Side-chain swaps in a minibinder against a phage tail protein

The target, a phage tail protein or possibly one domain of it: MTERTLADADPVSELLAWLQQSTGVADALGGPGRVSGIPEAPWPHLVVTHGPGGDLRDLTWATSPEVTLELHGDPGGWPGRAELRRILLLCATAAKKVVEAPHVPGLPVISGIAPSGTLIWSPLVDGQPRWILTLAVTIHP

The starting binder, an 80-residue minibinder: SEEAERAMMARIYLELEAQERELMRRMREEGREGDPELNELLRMTADAIQKYRESGGDLTEQERGLMQRLNIALTFILSQ

In silico complex, binder last:
């Protein structure tokens, strides 16, 4: 097992795995198998990716990475915008619970999760509903 | 739901059993039986497996969280 550094810490992989195992998230989304790194049916679907990138002038970005949560609704427009927003906030709450999880050897410690901006309504070019929330993650190898 | 949670924990339990065996196998092949971090991970995994068996899957929130974290850690380590 290779010793890890801050540069090797991957909050996206860790949070993705955590959210994939959250029954609260599955219930909010309407079923299991709706959390991954790419958008796909069935909808709603939660996408977990790296944040849009930080300002390279600030080295703290290398030690406090951002994770983006994107919640996609059905292309037909359901659930409504407000309900889709509520579902994303439930997913973010589930993500924050990882901070309370027991530490185990071999996983970086996530000690903090906080919004790094506001919720953004950002439908796709074809009109598919989407809410975006970016989280700042405090992670220690 | 309670049924979905039980189904997921049963899946994680089965994965942990397989992951424990595979980690021990790799530690032997790589000559790492003395690695204290890996041995602690194995100890915690074995304990979590035993608690699941003894409780019939009726775990506290903390015990479920620990199994989930162990599963994630072992998945990451064994994927390298």

The site combines a helical stretch of the target, including Glu14, Ala17, Trp18 and Gln21, with a loop running from Ala101 to Leu107 and parts of the N-terminal segment. The binder's third helix lies across this surface, flanked by its first and second. All structures and binding effects here are computed and would need confirming by experiment. Each round makes one swap in the running best binder, initially the starting design.

Round 1 tries Glu37→Asp in the second helix, where the glutamate rests against target Pro105. Introduced into this binder, the swap has no clear effect on predicted binding and is not kept. The shorter aspartate only grazes Pro105, and binder Leu41 loses that proline too, suggesting that these contacts contribute little.

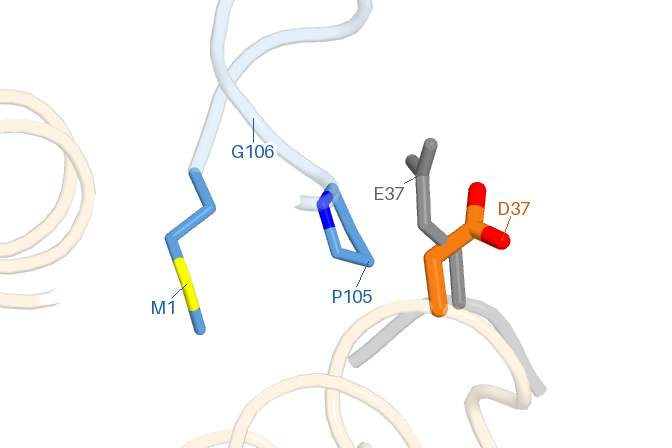
Glu37→Asp near target Met1, Pro105 and Gly106, with the old side chain in gray, the new one in orange and target residues in blue. Only one of the repeated predictions is pictured each time, with dashes for its possible hydrogen bonds; the text follows the consensus of the predictions, so the two can differ.

Round 2 tries Gln68→Asn in the third helix. The glutamine lies against target Trp18 and Gln21 and hydrogen-bonds to the Gln21 backbone. If tested, this variant should come out behind the running best, so it is dropped. It has no reliable modelled placement on the target. Asparagine keeps the amide but is one carbon shorter, perhaps too short to reach the same partners.

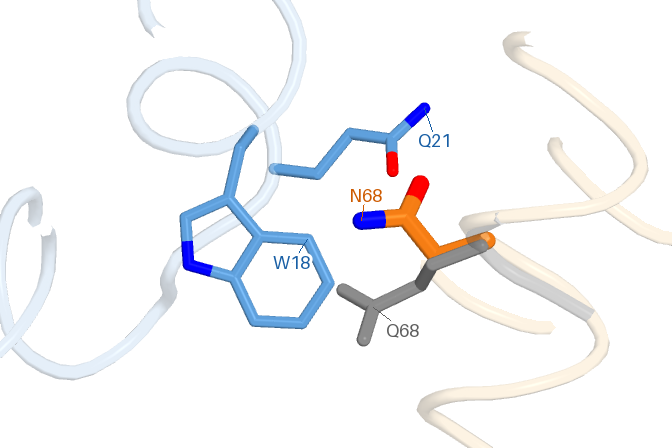
Gln68→Asn, laid onto the earlier design's pose, with target Trp18 and Gln21.

Round 3 tries Gln68→Arg, replacing the same glutamine against target Trp18 and Gln21. The swap is predicted to strengthen binding greatly and enters the running best. Arginine still lies against both residues and now hydrogen-bonds to Gln21 and the Trp18 backbone. Elsewhere, binder Ala4 and Glu5 pick up target Thr23, and binder Phe76 meets target Ala9. A long, flexible chain tipped with hydrogen-bond donors probably suits this spot because it can cover the tryptophan while reaching polar partners.

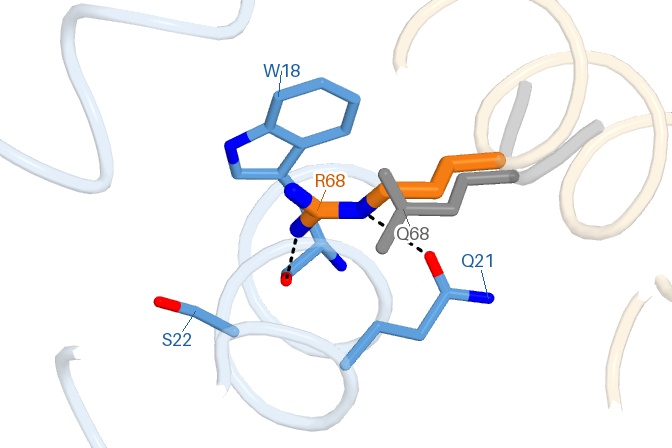
Gln68→Arg with target Trp18, Gln21 and Ser22.

Round 4 returns to Glu37→Asp, now with Arg68 in place. Here the glutamate touches target Leu6 and Pro105 and sits near the like charge of target Glu3. The resulting binder is expected to grip about as firmly as the running best, and Glu37 stays. Aspartate only brushes Leu6 and Pro105, so again close packing here seems dispensable.

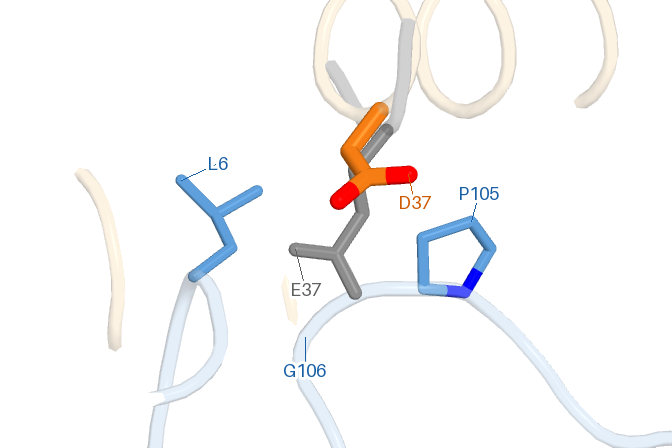
Glu37→Asp with target Leu6, Pro105 and Gly106.

Round 5 tries Leu70→Phe, at a third-helix leucine that leans on target Val104. Carrying it, the binder forms a much weaker predicted interaction than the running best, and the swap is rejected. No dependable bound arrangement emerges. Phenylalanine is also hydrophobic, but its rigid ring may not fit the space leucine occupies.

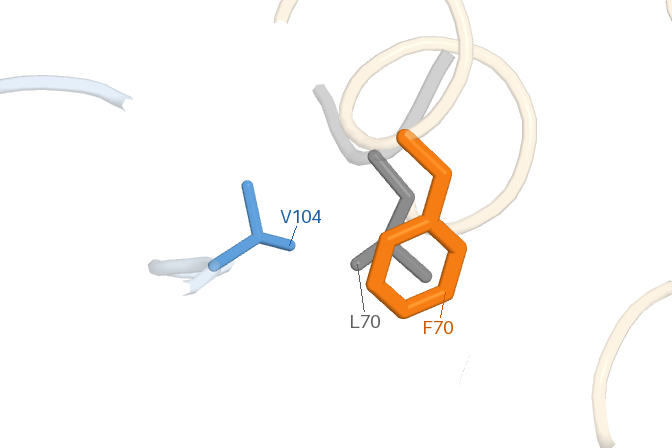
Leu70→Phe with target Val104.

Round 6 tries Phe76→Lys. The ring, near the end of the third helix, covers target Ala9, Ser13, Glu14 and Leu107. Adding this swap should make binding weaker, so Phe76 remains. Lysine forms a salt bridge with Glu14 but gives up the ring's packing, and binder Ile77 loses target Leu6. An ion pair apparently cannot repay the loss of broad nonpolar coverage.

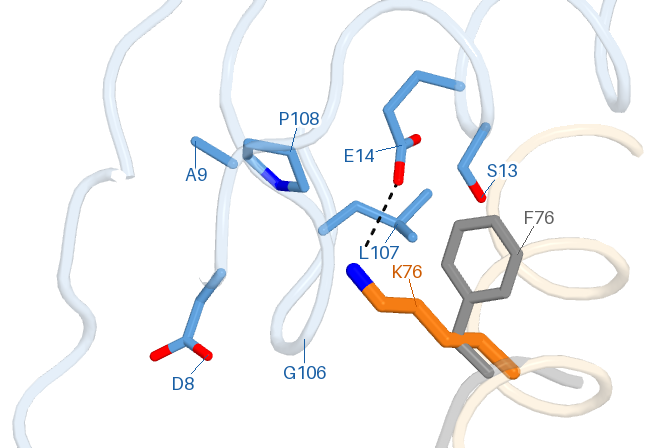
Phe76→Lys with target residues including Ala9, Ser13, Glu14 and Leu107.

Round 7 tries Gln62→Trp, where the glutamine rests on target Pro102. In this binder the swap is predicted to impair binding, and it is set aside. Tryptophan rests on the same proline and finds no further partner. The contacts do not explain the decline.

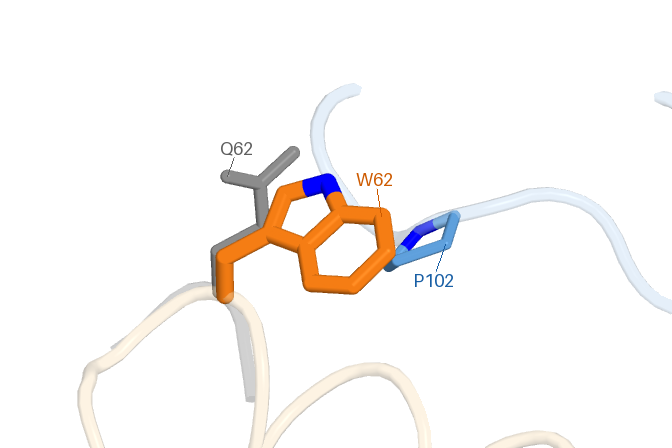
Gln62→Trp with target Pro102.

Round 8 tries Arg68→Tyr, replacing the arginine that lies on target Trp18 and Gln21 and hydrogen-bonds to both. If tested, it should come out far behind the running best, which keeps Arg68. The variant cannot be placed on the target with confidence. Tyrosine has size and a hydroxyl, but its stiff ring probably cannot follow arginine's path or reproduce its hydrogen bonds.

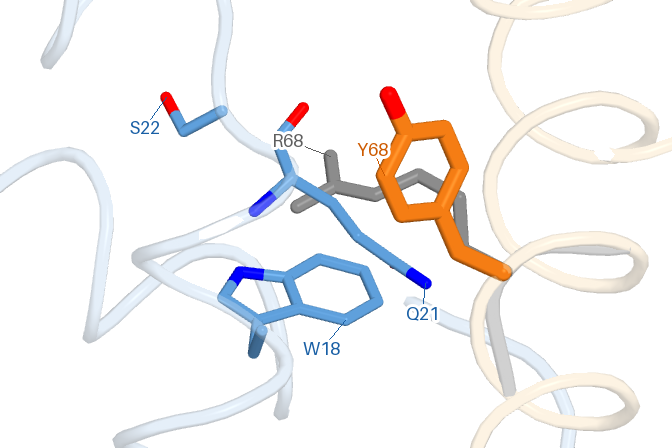
Arg68→Tyr, laid onto the earlier design's pose, with target Trp18, Gln21 and Ser22.

Round 9 tries Glu37→Met, at the glutamate touching target Leu6 and Pro105 near target Glu3. The swap is predicted to leave binding essentially unchanged and is not adopted. Methionine keeps both contacts and removes the like-charge pairing, while binder Ile72 loses target Leu107. With two acids and a nonpolar chain performing alike, position 37 looks tolerant.

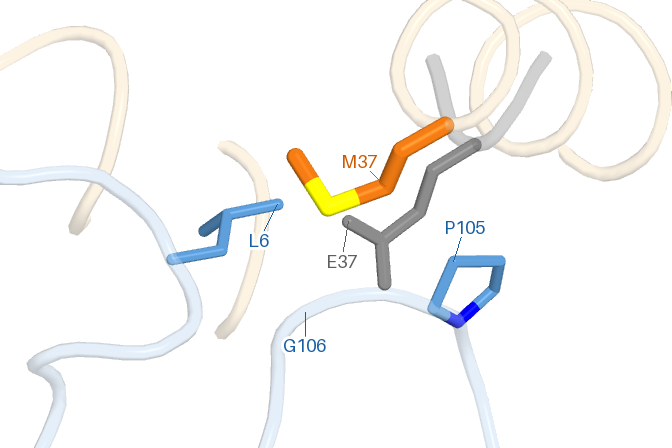
Glu37→Met with target Leu6, Pro105 and Gly106.

Round 10 tries Leu70→Val, again at the leucine against target Val104. This yields a binder expected to hold the target less firmly than the running best, so Leu70 stays. Valine still touches Val104, and the contacts alone show no cause. Being shorter and branched next to the backbone, it may fill the space less well and favor the helix less.

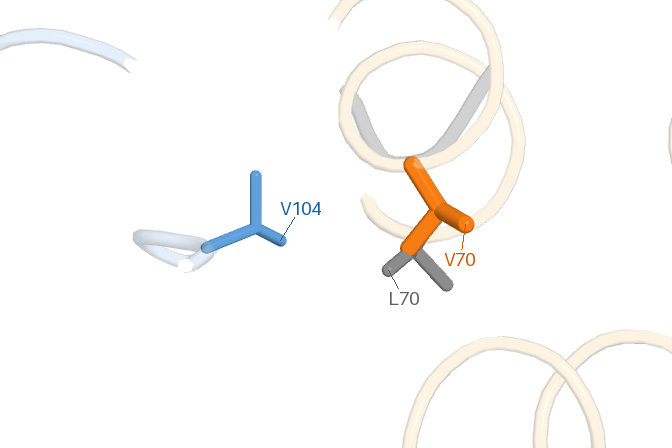
Leu70→Val with target Val104.

Round 11 tries Glu5→Gln in the first helix, where the glutamate hydrogen-bonds to target Thr23. With this swap, the modelled interaction is stronger than that of the running best, and Gln5 is carried forward alongside Arg68. Glutamine makes only a glancing contact with Thr23, while binder Arg68 gains a backbone hydrogen bond with target Gln21. The benefit may be indirect, through a small change in seating or the removal of a negative charge.

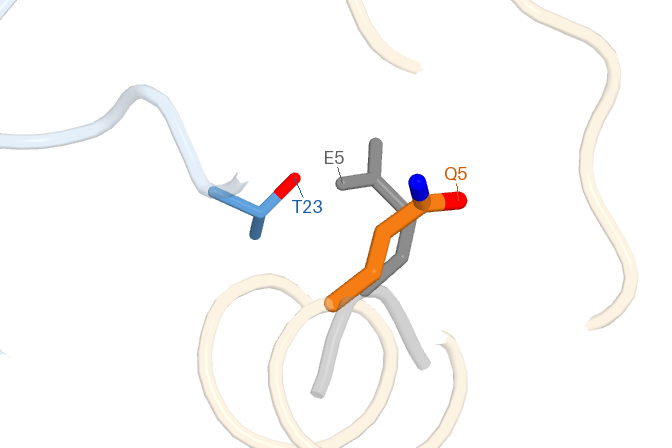
Glu5→Gln with target Thr23.

Round 12 tries Leu70→Ala, at the leucine resting on target Val104. Adding it should make binding far weaker, and it is discarded. The variant has no trustworthy bound position. Alanine favors helices, so lost nonpolar bulk is the likelier cause. With phenylalanine and valine also falling short, the position seems to need leucine's particular size and shape.

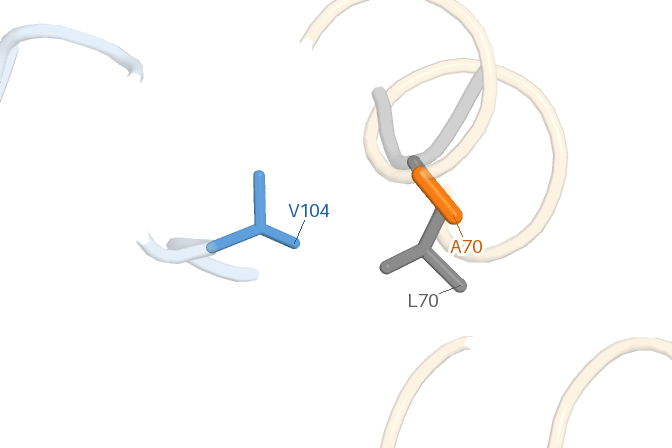
Leu70→Ala, laid onto the earlier design's pose, with target Val104.

Round 13 tries Arg69→Lys. This third-helix arginine forms a salt bridge with target Glu14, lies against target Trp18, Ala101, Val104 and Leu107, and hydrogen-bonds to the backbone of target Pro102 and Pro108. Once introduced, the swap improves predicted binding, so Lys69 joins Gln5 and Arg68. Lysine retains all of this except the Pro108 bond, and binder Glu37 gains contact with target Arg4 and a hydrogen bond to the target Thr5 backbone. The slimmer tip may fit between the target's helix and loop more easily while supplying the same charge.

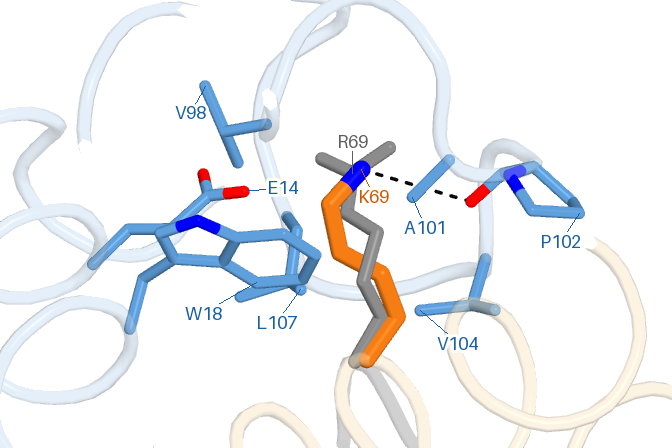
Arg69→Lys with target Glu14, Trp18, Val98, Ala101, Pro102, Val104 and Leu107.

Round 14 tries Ile72→Val. The isoleucine, in the third helix, nestles among target Glu14, Ala17, Trp18, Gln21 and Leu107. If tested, the variant should fall far behind the running best, so Ile72 is retained. Valine reaches only Ala17 and Leu107. Further off, binder Asp35 and Glu37 lose target Thr5 and Arg4 respectively, though Glu37 regains target Pro105. Removing just one carbon probably leaves a gap at the center of the interface.

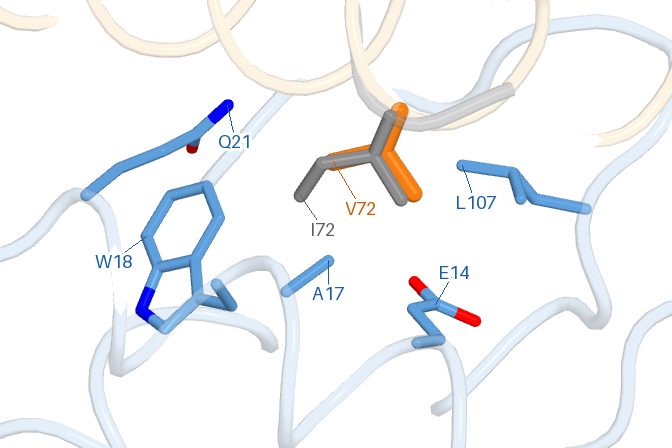
Ile72→Val with target Glu14, Ala17, Trp18, Gln21 and Leu107.

Round 15 tries Arg68→Ser, removing the arginine's packing and hydrogen bonds with target Trp18 and Gln21. The swap is predicted to weaken binding sharply and is not kept. Serine scarcely reaches target Ala17 and Gln21, and the binder shifts. Its Ala4 and Met8 leave target Thr23 and its Ile12 leaves Gln21, while Ala4 and Gln5 find new contacts. Arginine's reach thus seems to help seat the first helix as well.

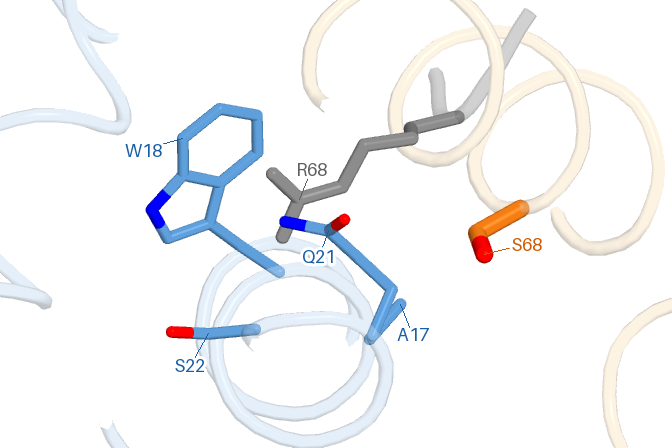
Arg68→Ser with target Ala17, Trp18, Gln21 and Ser22.

Round 16 tries Gln5→Leu, where the glutamine just skims target Thr23. Compared with the running best, this binder is expected to grip about as firmly, and Gln5 stays. Leucine makes the same marginal contact. That two such different neutral residues perform alike fits the idea that losing the glutamate mattered more than gaining an amide.

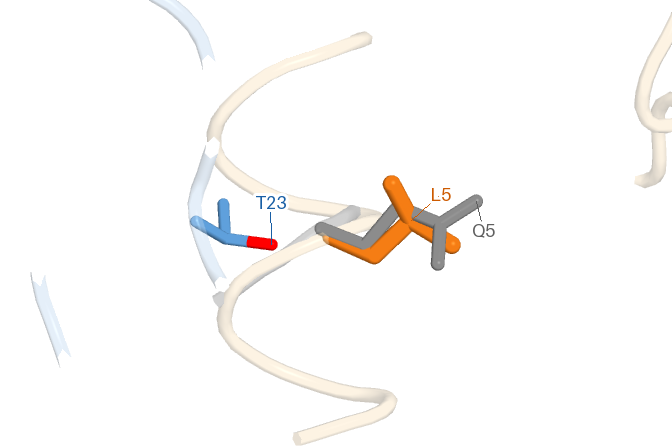
Gln5→Leu with target Thr23.

Round 17 tries Ala73→Gln, at a third-helix alanine facing target Leu107. Carrying it, the binder forms a weaker predicted interaction than the running best, so Ala73 remains. Glutamine touches target Val104, Gly106 and Leu107 and hydrogen-bonds to the target Pro105 backbone. Binder Glu37 also picks up Pro105, but binder Ile12, Asp35 and Glu37 lose target Gln21, Thr5 and Arg4 respectively. The larger side chain may prop the binder away from its other partners.

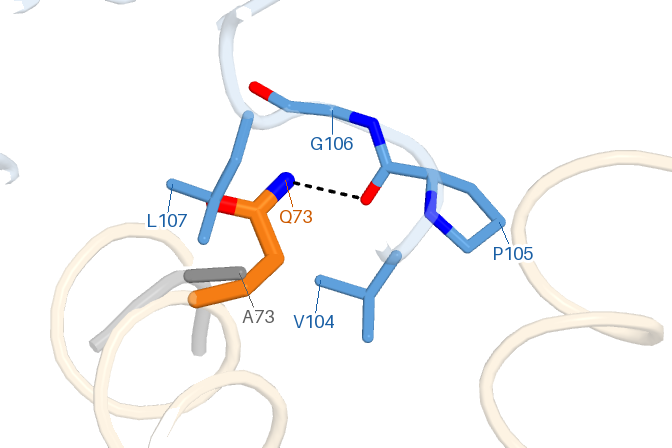
Ala73→Gln with target Val104, Pro105, Gly106 and Leu107.

Round 18 tries Met8→His in the first helix, where methionine lies on target Thr23. Adding this swap should make binding much weaker, and it is rejected. Histidine touches target Gln21 and Thr23 and hydrogen-bonds to the Gln21 backbone, yet binder Ala4, Ile12 and Asp35 lose target Thr23, Gln21 and Thr5 respectively. A rigid polar ring may disturb a fit that flexible methionine accommodates.

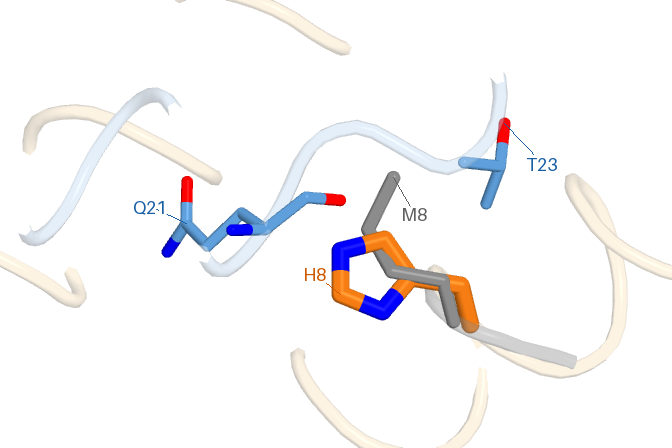
Met8→His with target Gln21 and Thr23.

Round 19 tries Arg68→Ile, at the arginine that covers and hydrogen-bonds to target Trp18 and Gln21. In this binder the swap severely impairs predicted binding, and Arg68 stays. The complex cannot be modelled with confidence. Isoleucine is shorter and has no side-chain donors, supporting the inference that this position needs both reach and a polar tip.

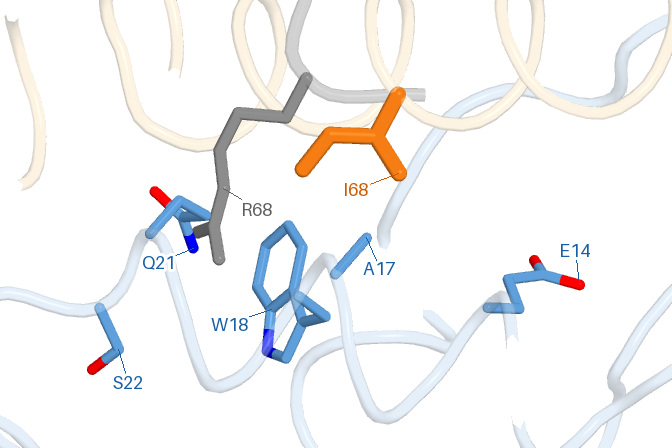
Arg68→Ile, laid onto the earlier design's pose, with target Glu14, Ala17, Trp18, Gln21 and Ser22.

The overall best design carries Glu5→Gln, Gln68→Arg and Arg69→Lys. It has a confidently modelled interface and is predicted to bind far better than the starting binder.

Its sequence: SEEAQRAMMARIYLELEAQERELMRRMREEGREGDPELNELLRMTADAIQKYRESGGDLTEQERGLMRKLNIALTFILSQ

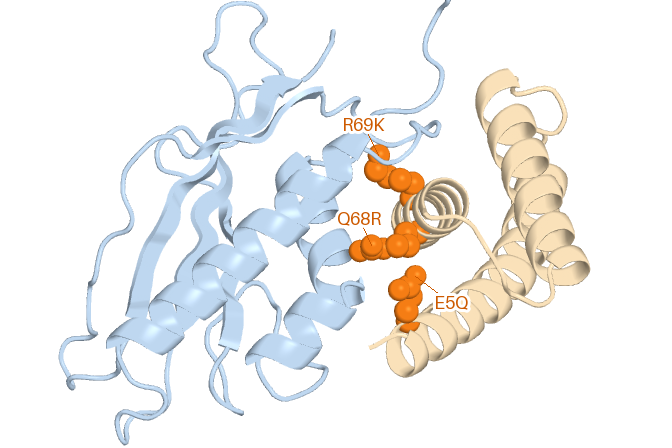
The whole final complex, with the target in pale blue, the binder in pale orange and side chains that differ from the start as orange spheres.

The predictions favor an interface carried by the binder's third helix. Position 68 does best with arginine, long and able to donate hydrogen bonds at target Trp18 and Gln21, while asparagine, serine, tyrosine and isoleucine all fare poorly. Position 69 prefers lysine to arginine for pairing with target Glu14 beside the loop. Around these, the predictions favor closely fitted nonpolar side chains: leucine at 70 against target Val104, isoleucine at 72 between the target's helix and Leu107, a small alanine at 73, and phenylalanine at 76 across target Ala9, Ser13, Glu14 and Leu107.

At the edges, the predictions favor methionine over histidine at binder position 8, glutamine over tryptophan at 62, and a neutral residue at 5, while 37 accepts every side chain tried. They argue against trimming positions 68, 70 or 72, enlarging 70 or 73, and trading established packing for a new hydrogen bond or salt bridge, as happens at 8, 73 and 76.